# Designing a minibinder for a Xanthomonas ATP-binding protein

Target, an ATP-binding protein from Xanthomonas: MMLRWQMEPALDALAQLSDSVEAALLRHGVSGEQVSRTRLIVEELACNTLEHGHLRRAPRPVDVIVHLQPDALVLEFHDSGPAFDPRSAPVPDLDADIAERPIGGLGLHLVQQLADRLEYRHDGGRNVVRIVLLQPADPSLQESPA

Starting binder: RRLRFYYDDGKFFLELGDDSEVEFVLPFQEFVVDFVDFLRKNGDEDLIYLLLLYLYRRYRRFQ

Structure prediction before any mutation:
Amino acid sequence: MMLRWQMEPALDALAQLSDSVEAALLRHGVSGEQVSRTRLIVEELACNTLEHGHLRRAPRPVDVIVHLQPDALVLEFHDSGPAFDPRSAPVPDLDADIAERPIGGLGLHLVQQLADRLEYRHDGGRNVVRIVLLQPADPSLQESPA
Amino acid sequence: RRLRFYYDDGKFFLELGDDSEVEFVLPFQEFVVDFVDFLRKNGDEDLIYLLLLYLYRRYRRFQ
């Protein structure tokens, strides 16, 4: 099953996108853990698109696609900003005081930690980010490894 | 000084540098509580810290 949204690159559209994605996943019986992961990833990537500068000046909608698979959620983000691989974001020093370094890149680092797989390509003038979230174990998984 | 985020009895707290604490409430708190509990069971304390720091910064911007 595939769910699709187009978002105008604006902050109020971001909030509507986040709420709509959450509501749709809940209606389709997605676990609370996967809903939380998805919402955090969607918000961070969409916010990153807004911050990277093509707001309101030749805006193209951001496309958000969620594939509901039996064993995974597969998320796709398509934007028309400058080529930017989210895997290249600086790694924050989690052991240092916040005052020592700005907290820049923290959200993209969180995306990398939340994703089971994170892929990037630049295709046809768009950034395409693909995120795989493996399904949380169903009740039978607790019994399988033993 | 490091900010310290912690979770107790279904509530999220930020320890300030003067040893005072502030409770904070997140959107979707039920889901966040469940996810933090999952991460704790899996020993992902660094990821819990990163998550709470990110959410705290994120949602303070929208106050």

All structures and binding changes here are computed predictions, unconfirmed by measurement.

## The binder's two helices

What are the binder mutations F31K and L51Y likely to do to binding?

Result: Likely nothing, so the starting binder remains the parent, the best design so far. K31 trades nonpolar contact with target E22 for a salt bridge. Y51 keeps touching target L40 but loses L110. Gain and loss may cancel.

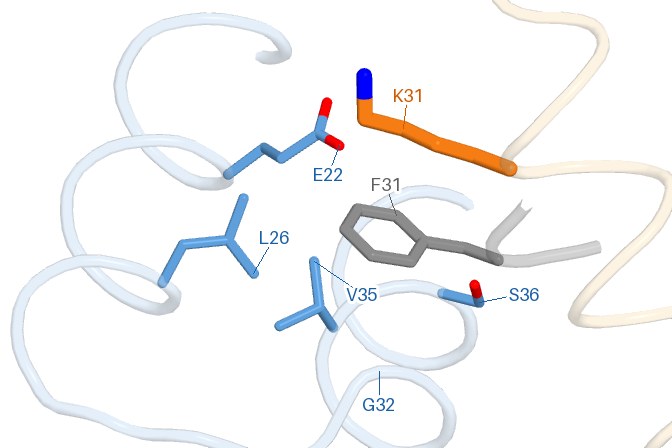
F31K near target E22 and S36, with the old side chain gray, the new one orange and target residues blue. Each close-up shows one of several predicted models, with close polar atoms joined by dashes; the text counts only contacts that most of the models share.

Is predicted binding increased, decreased or unchanged by R2Y with F38Y?

Result: Decreased, and the parent stays. Binder R2 in a loop touches target D95, and F38 in helix 1 touches target E33. The mutant cannot be placed reliably, leaving the cause unclear.

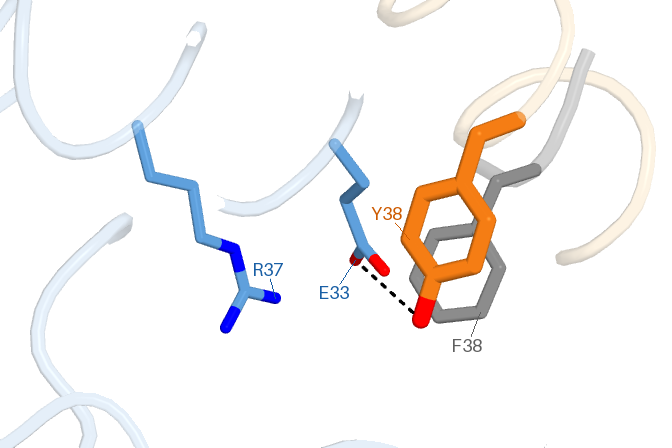
F38Y near target E33 and R37.

Are F35D and R58M expected to help or harm binding?

Result: They harm it, and are dropped. The mutant's placement is uncertain, but it removes both the ring lying against target E33, R37 and L114 and the charge pairing with target E43. Either loss could matter.

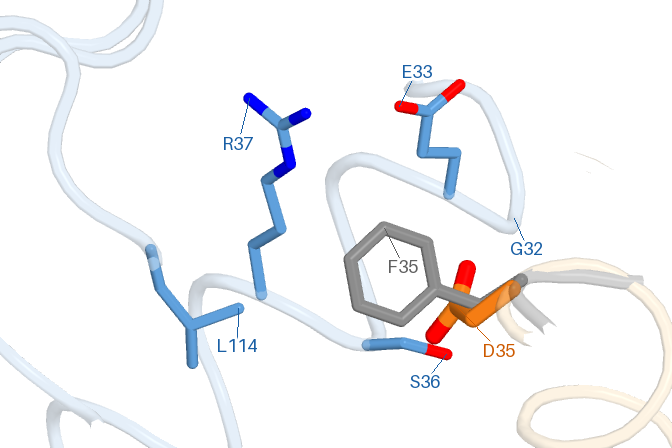
F35D, laid onto the earlier design's pose, near target E33, R37 and L114.

Is the target predicted to be bound less tightly after F31S and Y54F?

Result: Yes, less tightly, so neither is kept. No dependable pose emerges. F54 lacks the hydroxyl that hydrogen-bonds to target E44, and S31 offers far less surface than the ring beside target E22.

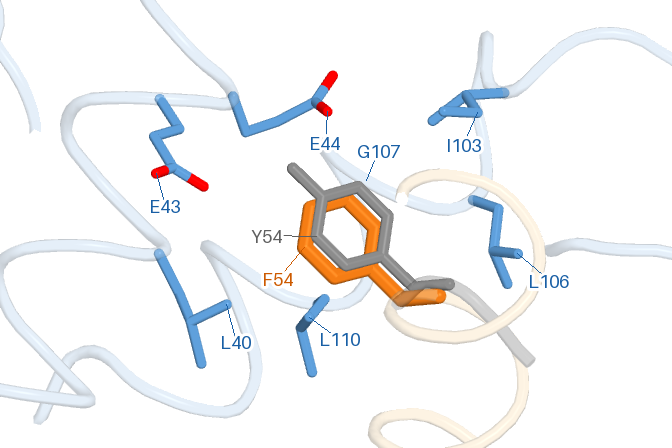
Y54F near target E44, G107 and L110.

Does the L50E, L53W mutant enhance modelled binding?

Result: No, it reduces it and is set aside. In the parent's helix 2, L50 meets target L94, H109 and L110, while L53 meets target I98 and L106. Charge or extra bulk may suit this greasy surface poorly, though the mutant's pose is uncertain.

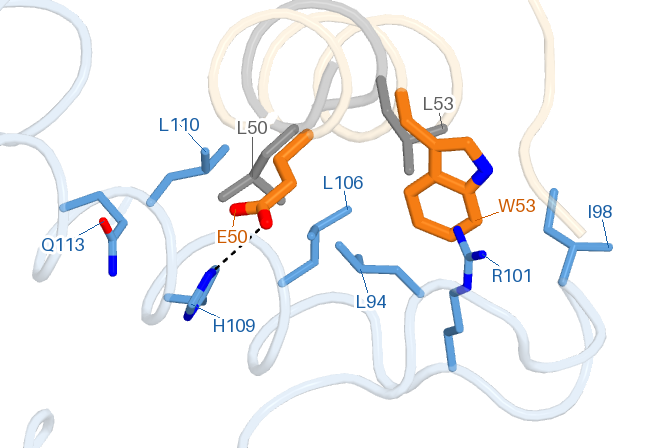
L50E and L53W near target L94, I98, L106 and L110.

## The target's I98 loop and neighboring helices

Is the F38E, R57D mutant predicted to bind better than the parent?

Result: Yes, it is the better binder and becomes the parent. Where R57 touched target I103, D57 forms a salt bridge with R101, hydrogen-bonds to the G104 backbone and contacts L106. E38 still touches target E33, and binder Y56 gains target I98. An acid plausibly suits this loop's arginine and backbone amides, though neither mutation is tested alone.

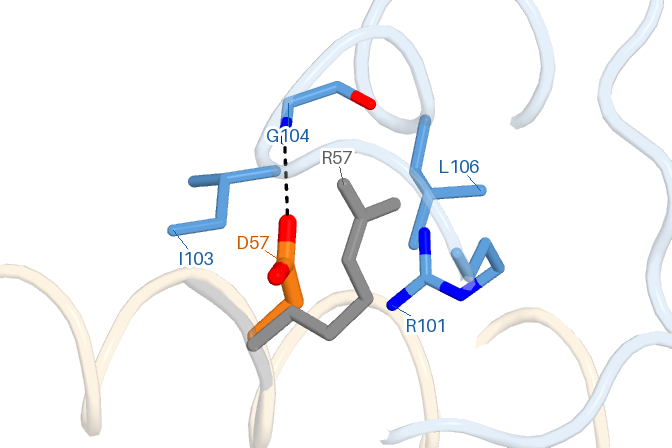
R57D near target R101, G104 and L106, with the old binder laid onto the new pose.

What is the likely effect of E38K, L53M and Y56W on binding?

Result: They likely diminish it, so the parent stands. Despite its opposite charge, K38 only grazes target E33. M53 keeps target L106 but loses R101, W56 scarcely reaches target I98, and binder L50 loses target L94. The fit appears looser.

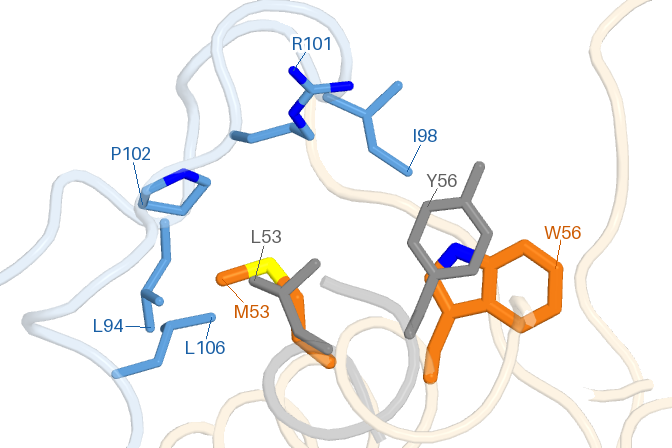
L53M and Y56W near target I98, R101 and L106.

Do F31H and R61I leave predicted binding increased, decreased or unchanged?

Result: About unchanged, and the parent is retained. H31 gives up target S36 and just brushes E22. I61 touches target I103 as the arginine did, and binder D57 gains that contact too, perhaps offsetting the loss.

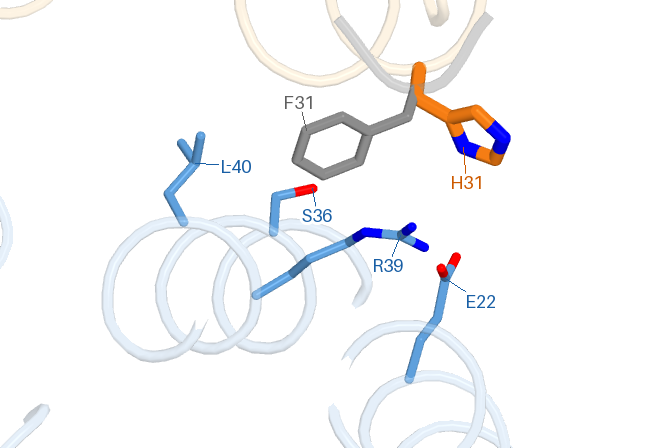
F31H near target E22 and S36.

Should L16F, F28D and L51F be expected to help or harm binding?

Result: They help, and all carry forward. F16, on a binder strand, reaches target I98, whereas the leucine had no steady contact. D28 turns a nonpolar contact with target R39 into a salt bridge. F51 keeps target L40 but loses L110. Binder R1 also pairs with target D95, and R60 bonds to the target's R101 backbone. The credit cannot be divided.

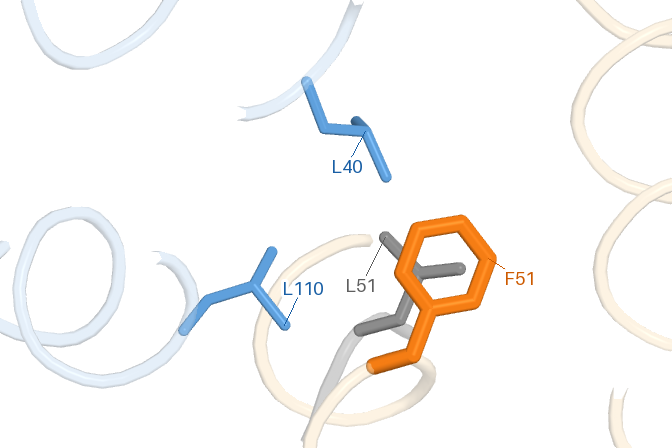
L51F near target L40 and L110.

Will the modelled grip on the target weaken after F31L, F35E and L50M?

Result: Yes, greatly, and the mutant is discarded. In this parent, F31 rests against target S36, R39 and L40, F35 against S36, R37, L40 and L114, and L50 against L94, H109, L110 and Q113. Disturbing these broad contacts together may explain why no reliable pose is found.

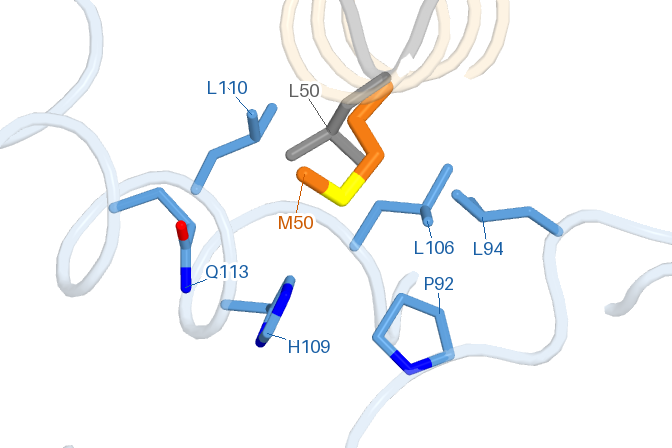
L50M near target L94, H109, L110 and Q113.

Do D57L and R60Q enhance predicted binding?

Result: No, they reduce it sharply and are dropped. L57 touches target I98 and I103 but cannot hydrogen-bond to the G104 backbone. Q60 loses the target's R101 backbone and I103, and binder R61 loses its salt bridge with target E44. Nonpolar contact seems a poor substitute for these polar links.

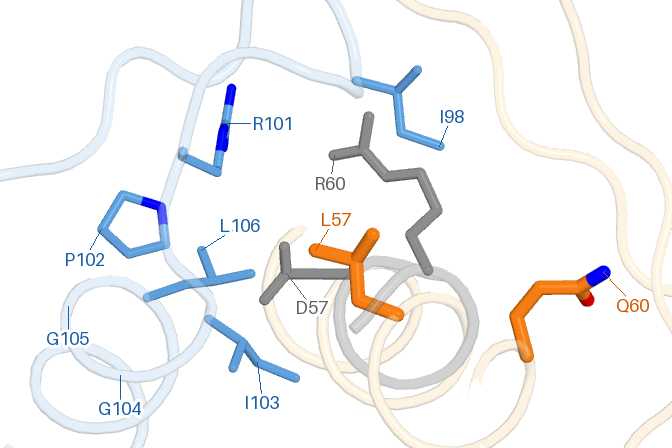
D57L and R60Q near target R101, I103 and G104.

## Binder helix 1 and the surface around target S36

Is the F35Y, N42K mutant a better binder than the parent in the model?

Result: Yes, and it becomes the parent. K42 replaces a hydrogen bond to target E33 with a salt bridge, a plausible source of the gain. Y35 keeps target S36 and L40 but gives up R37 and L114. Binder F62 gains target C47, while binder D28 loses target R39 and sits near the like-charged E43.

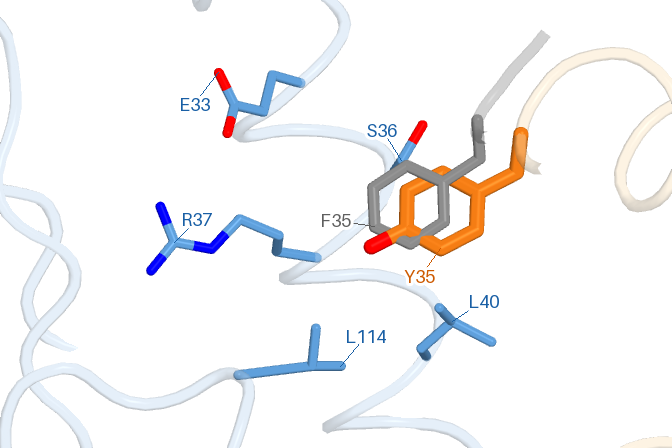
F35Y near target S36, R37, L40 and L114.

How are L26V, F31Q and Y59E likely to affect binding?

Result: They likely diminish it greatly, and none is kept. The mutant's position is unresolved. Of these binder residues, only F31 steadily touches the target in the parent, making it the first suspect, though the others could affect the fold.

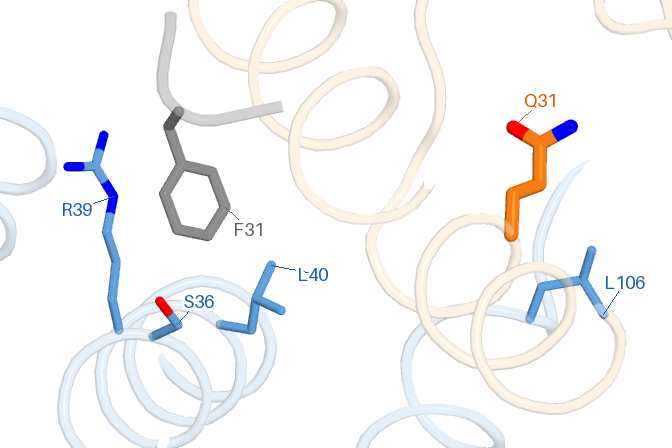
F31Q, laid onto the earlier design's pose, near target S36, R39 and L40.

With F31Q and Y35I, is predicted binding increased, decreased or unchanged?

Result: Greatly decreased, so the parent stays. Q31 hydrogen-bonds to the target's S36 backbone but loses R39 and L40. I35 adds target R37 and L114, yet binder K42 loses its salt bridge with target E33. The new contacts apparently fail to compensate.

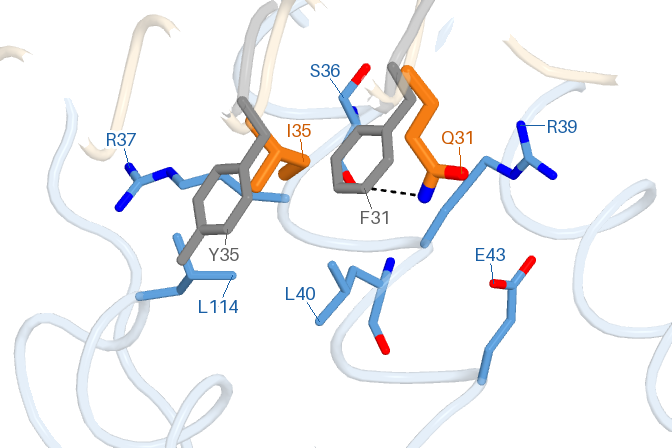
Y35I and F31Q near target S36, R39 and L40, with the old binder laid onto the new pose.

Does the model suggest that F31Q with L39I helps or harms binding?

Result: It harms binding severely, and the pair is dropped. Q31 leaves target S36, R39 and L40 to hydrogen-bond with E22. Binder position 39 has no steady target contact either way, which points toward the lost ring without isolating it.

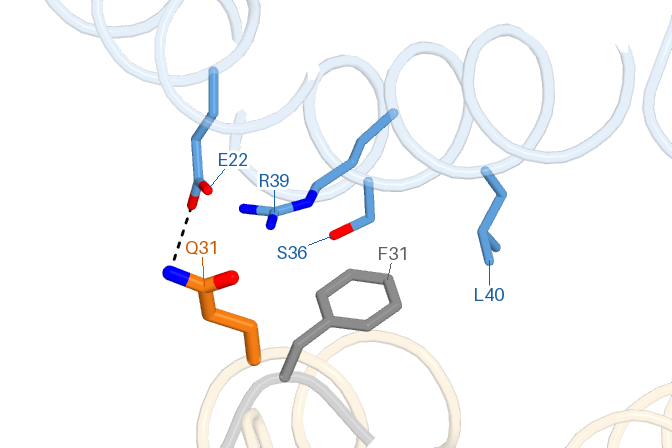
F31Q near target E22, S36, R39 and L40.

Is the target expected to be held less tightly after D34N, Y35I and R58K?

Result: Yes, less tightly, so the parent remains. N34 hydrogen-bonds to target G32 and S36, I35 adds target R37 and L114, and K58 pairs with target E43 and E44. These gains do not explain the outcome. The cost may lie in the lost salt bridges from binder R1 to target D95 and binder K42 to target E33.

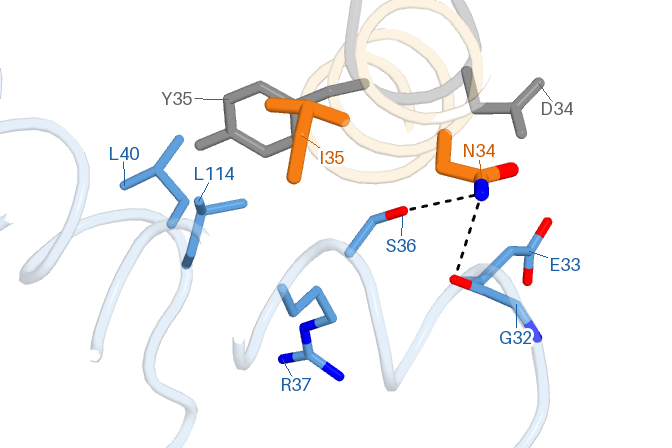
Y35I and D34N near target G32, S36 and R37, with the old binder laid onto the new pose.

Does the F31K, L50V mutant enhance computed binding?

Result: No, it reduces it and is not kept. K31 pairs with target E22 but loses the ring's contacts and approaches the positive R39. The shorter V50 keeps target H109 and L110 but loses L94 and Q113. F31K was tolerated alongside L51Y in the starting binder, so valine may be responsible, or F31 may matter more in this parent.

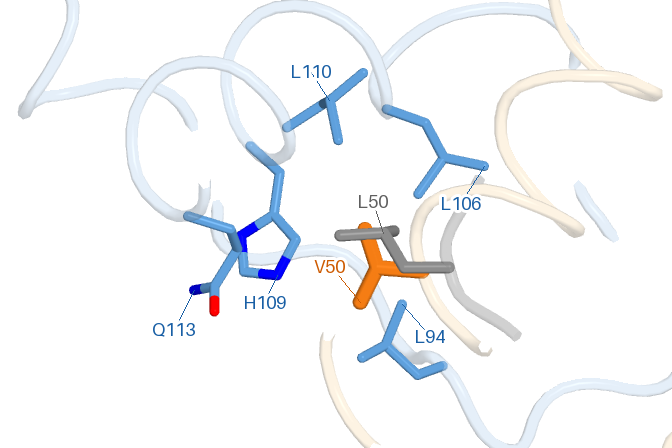
L50V near target L94, H109, L110 and Q113.

## What the predictions favor

The best design carries L16F, F28D, F35Y, F38E, N42K, L51F and R57D. It is predicted to bind far better than the start, with a confidently modelled interface.

Final binder: RRLRFYYDDGKFFLEFGDDSEVEFVLPDQEFVVDYVDELRKKGDEDLIYLFLLYLYDRYRRFQ

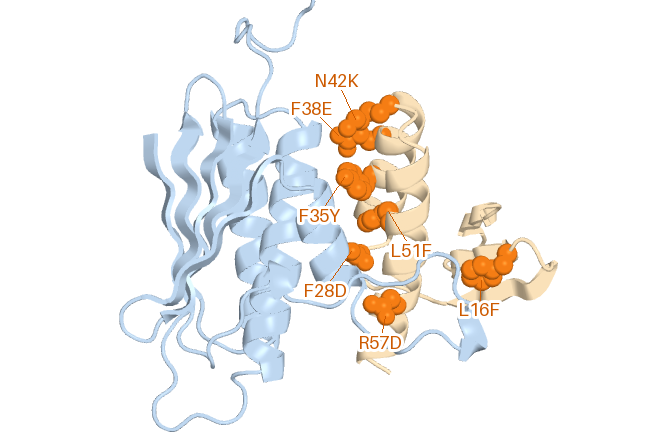
The final complex, with the target pale blue, the binder pale orange and side chains that differ from the start as orange spheres.

Because mutations come in groups, each preference is an inference. The predictions favor aromatic rings at binder positions 31, 35 and 51 around target L40, with leucine at 50 against target L94 and L110. Binder F16 and Y56 cover target I98, and Y54 combines nonpolar contact with a hydrogen bond to target E44.

For polar links, the predictions favor binder D57 and R60 against the backbone of target G104 and R101. They also favor positive side chains at binder positions 1, 42 and 61, facing target D95, E33 and the E44/E51 pair respectively.

The models argue against acids at binder 35 or 50, replacing L50 or L53, and stripping the polar groups from 54 or 57. Replacing F31 is sometimes tolerated early, but always accompanies weaker predicted binding once its ring covers target S36, R39 and L40. New hydrogen bonds or salt bridges are no guarantee of a predicted gain when established contacts are lost.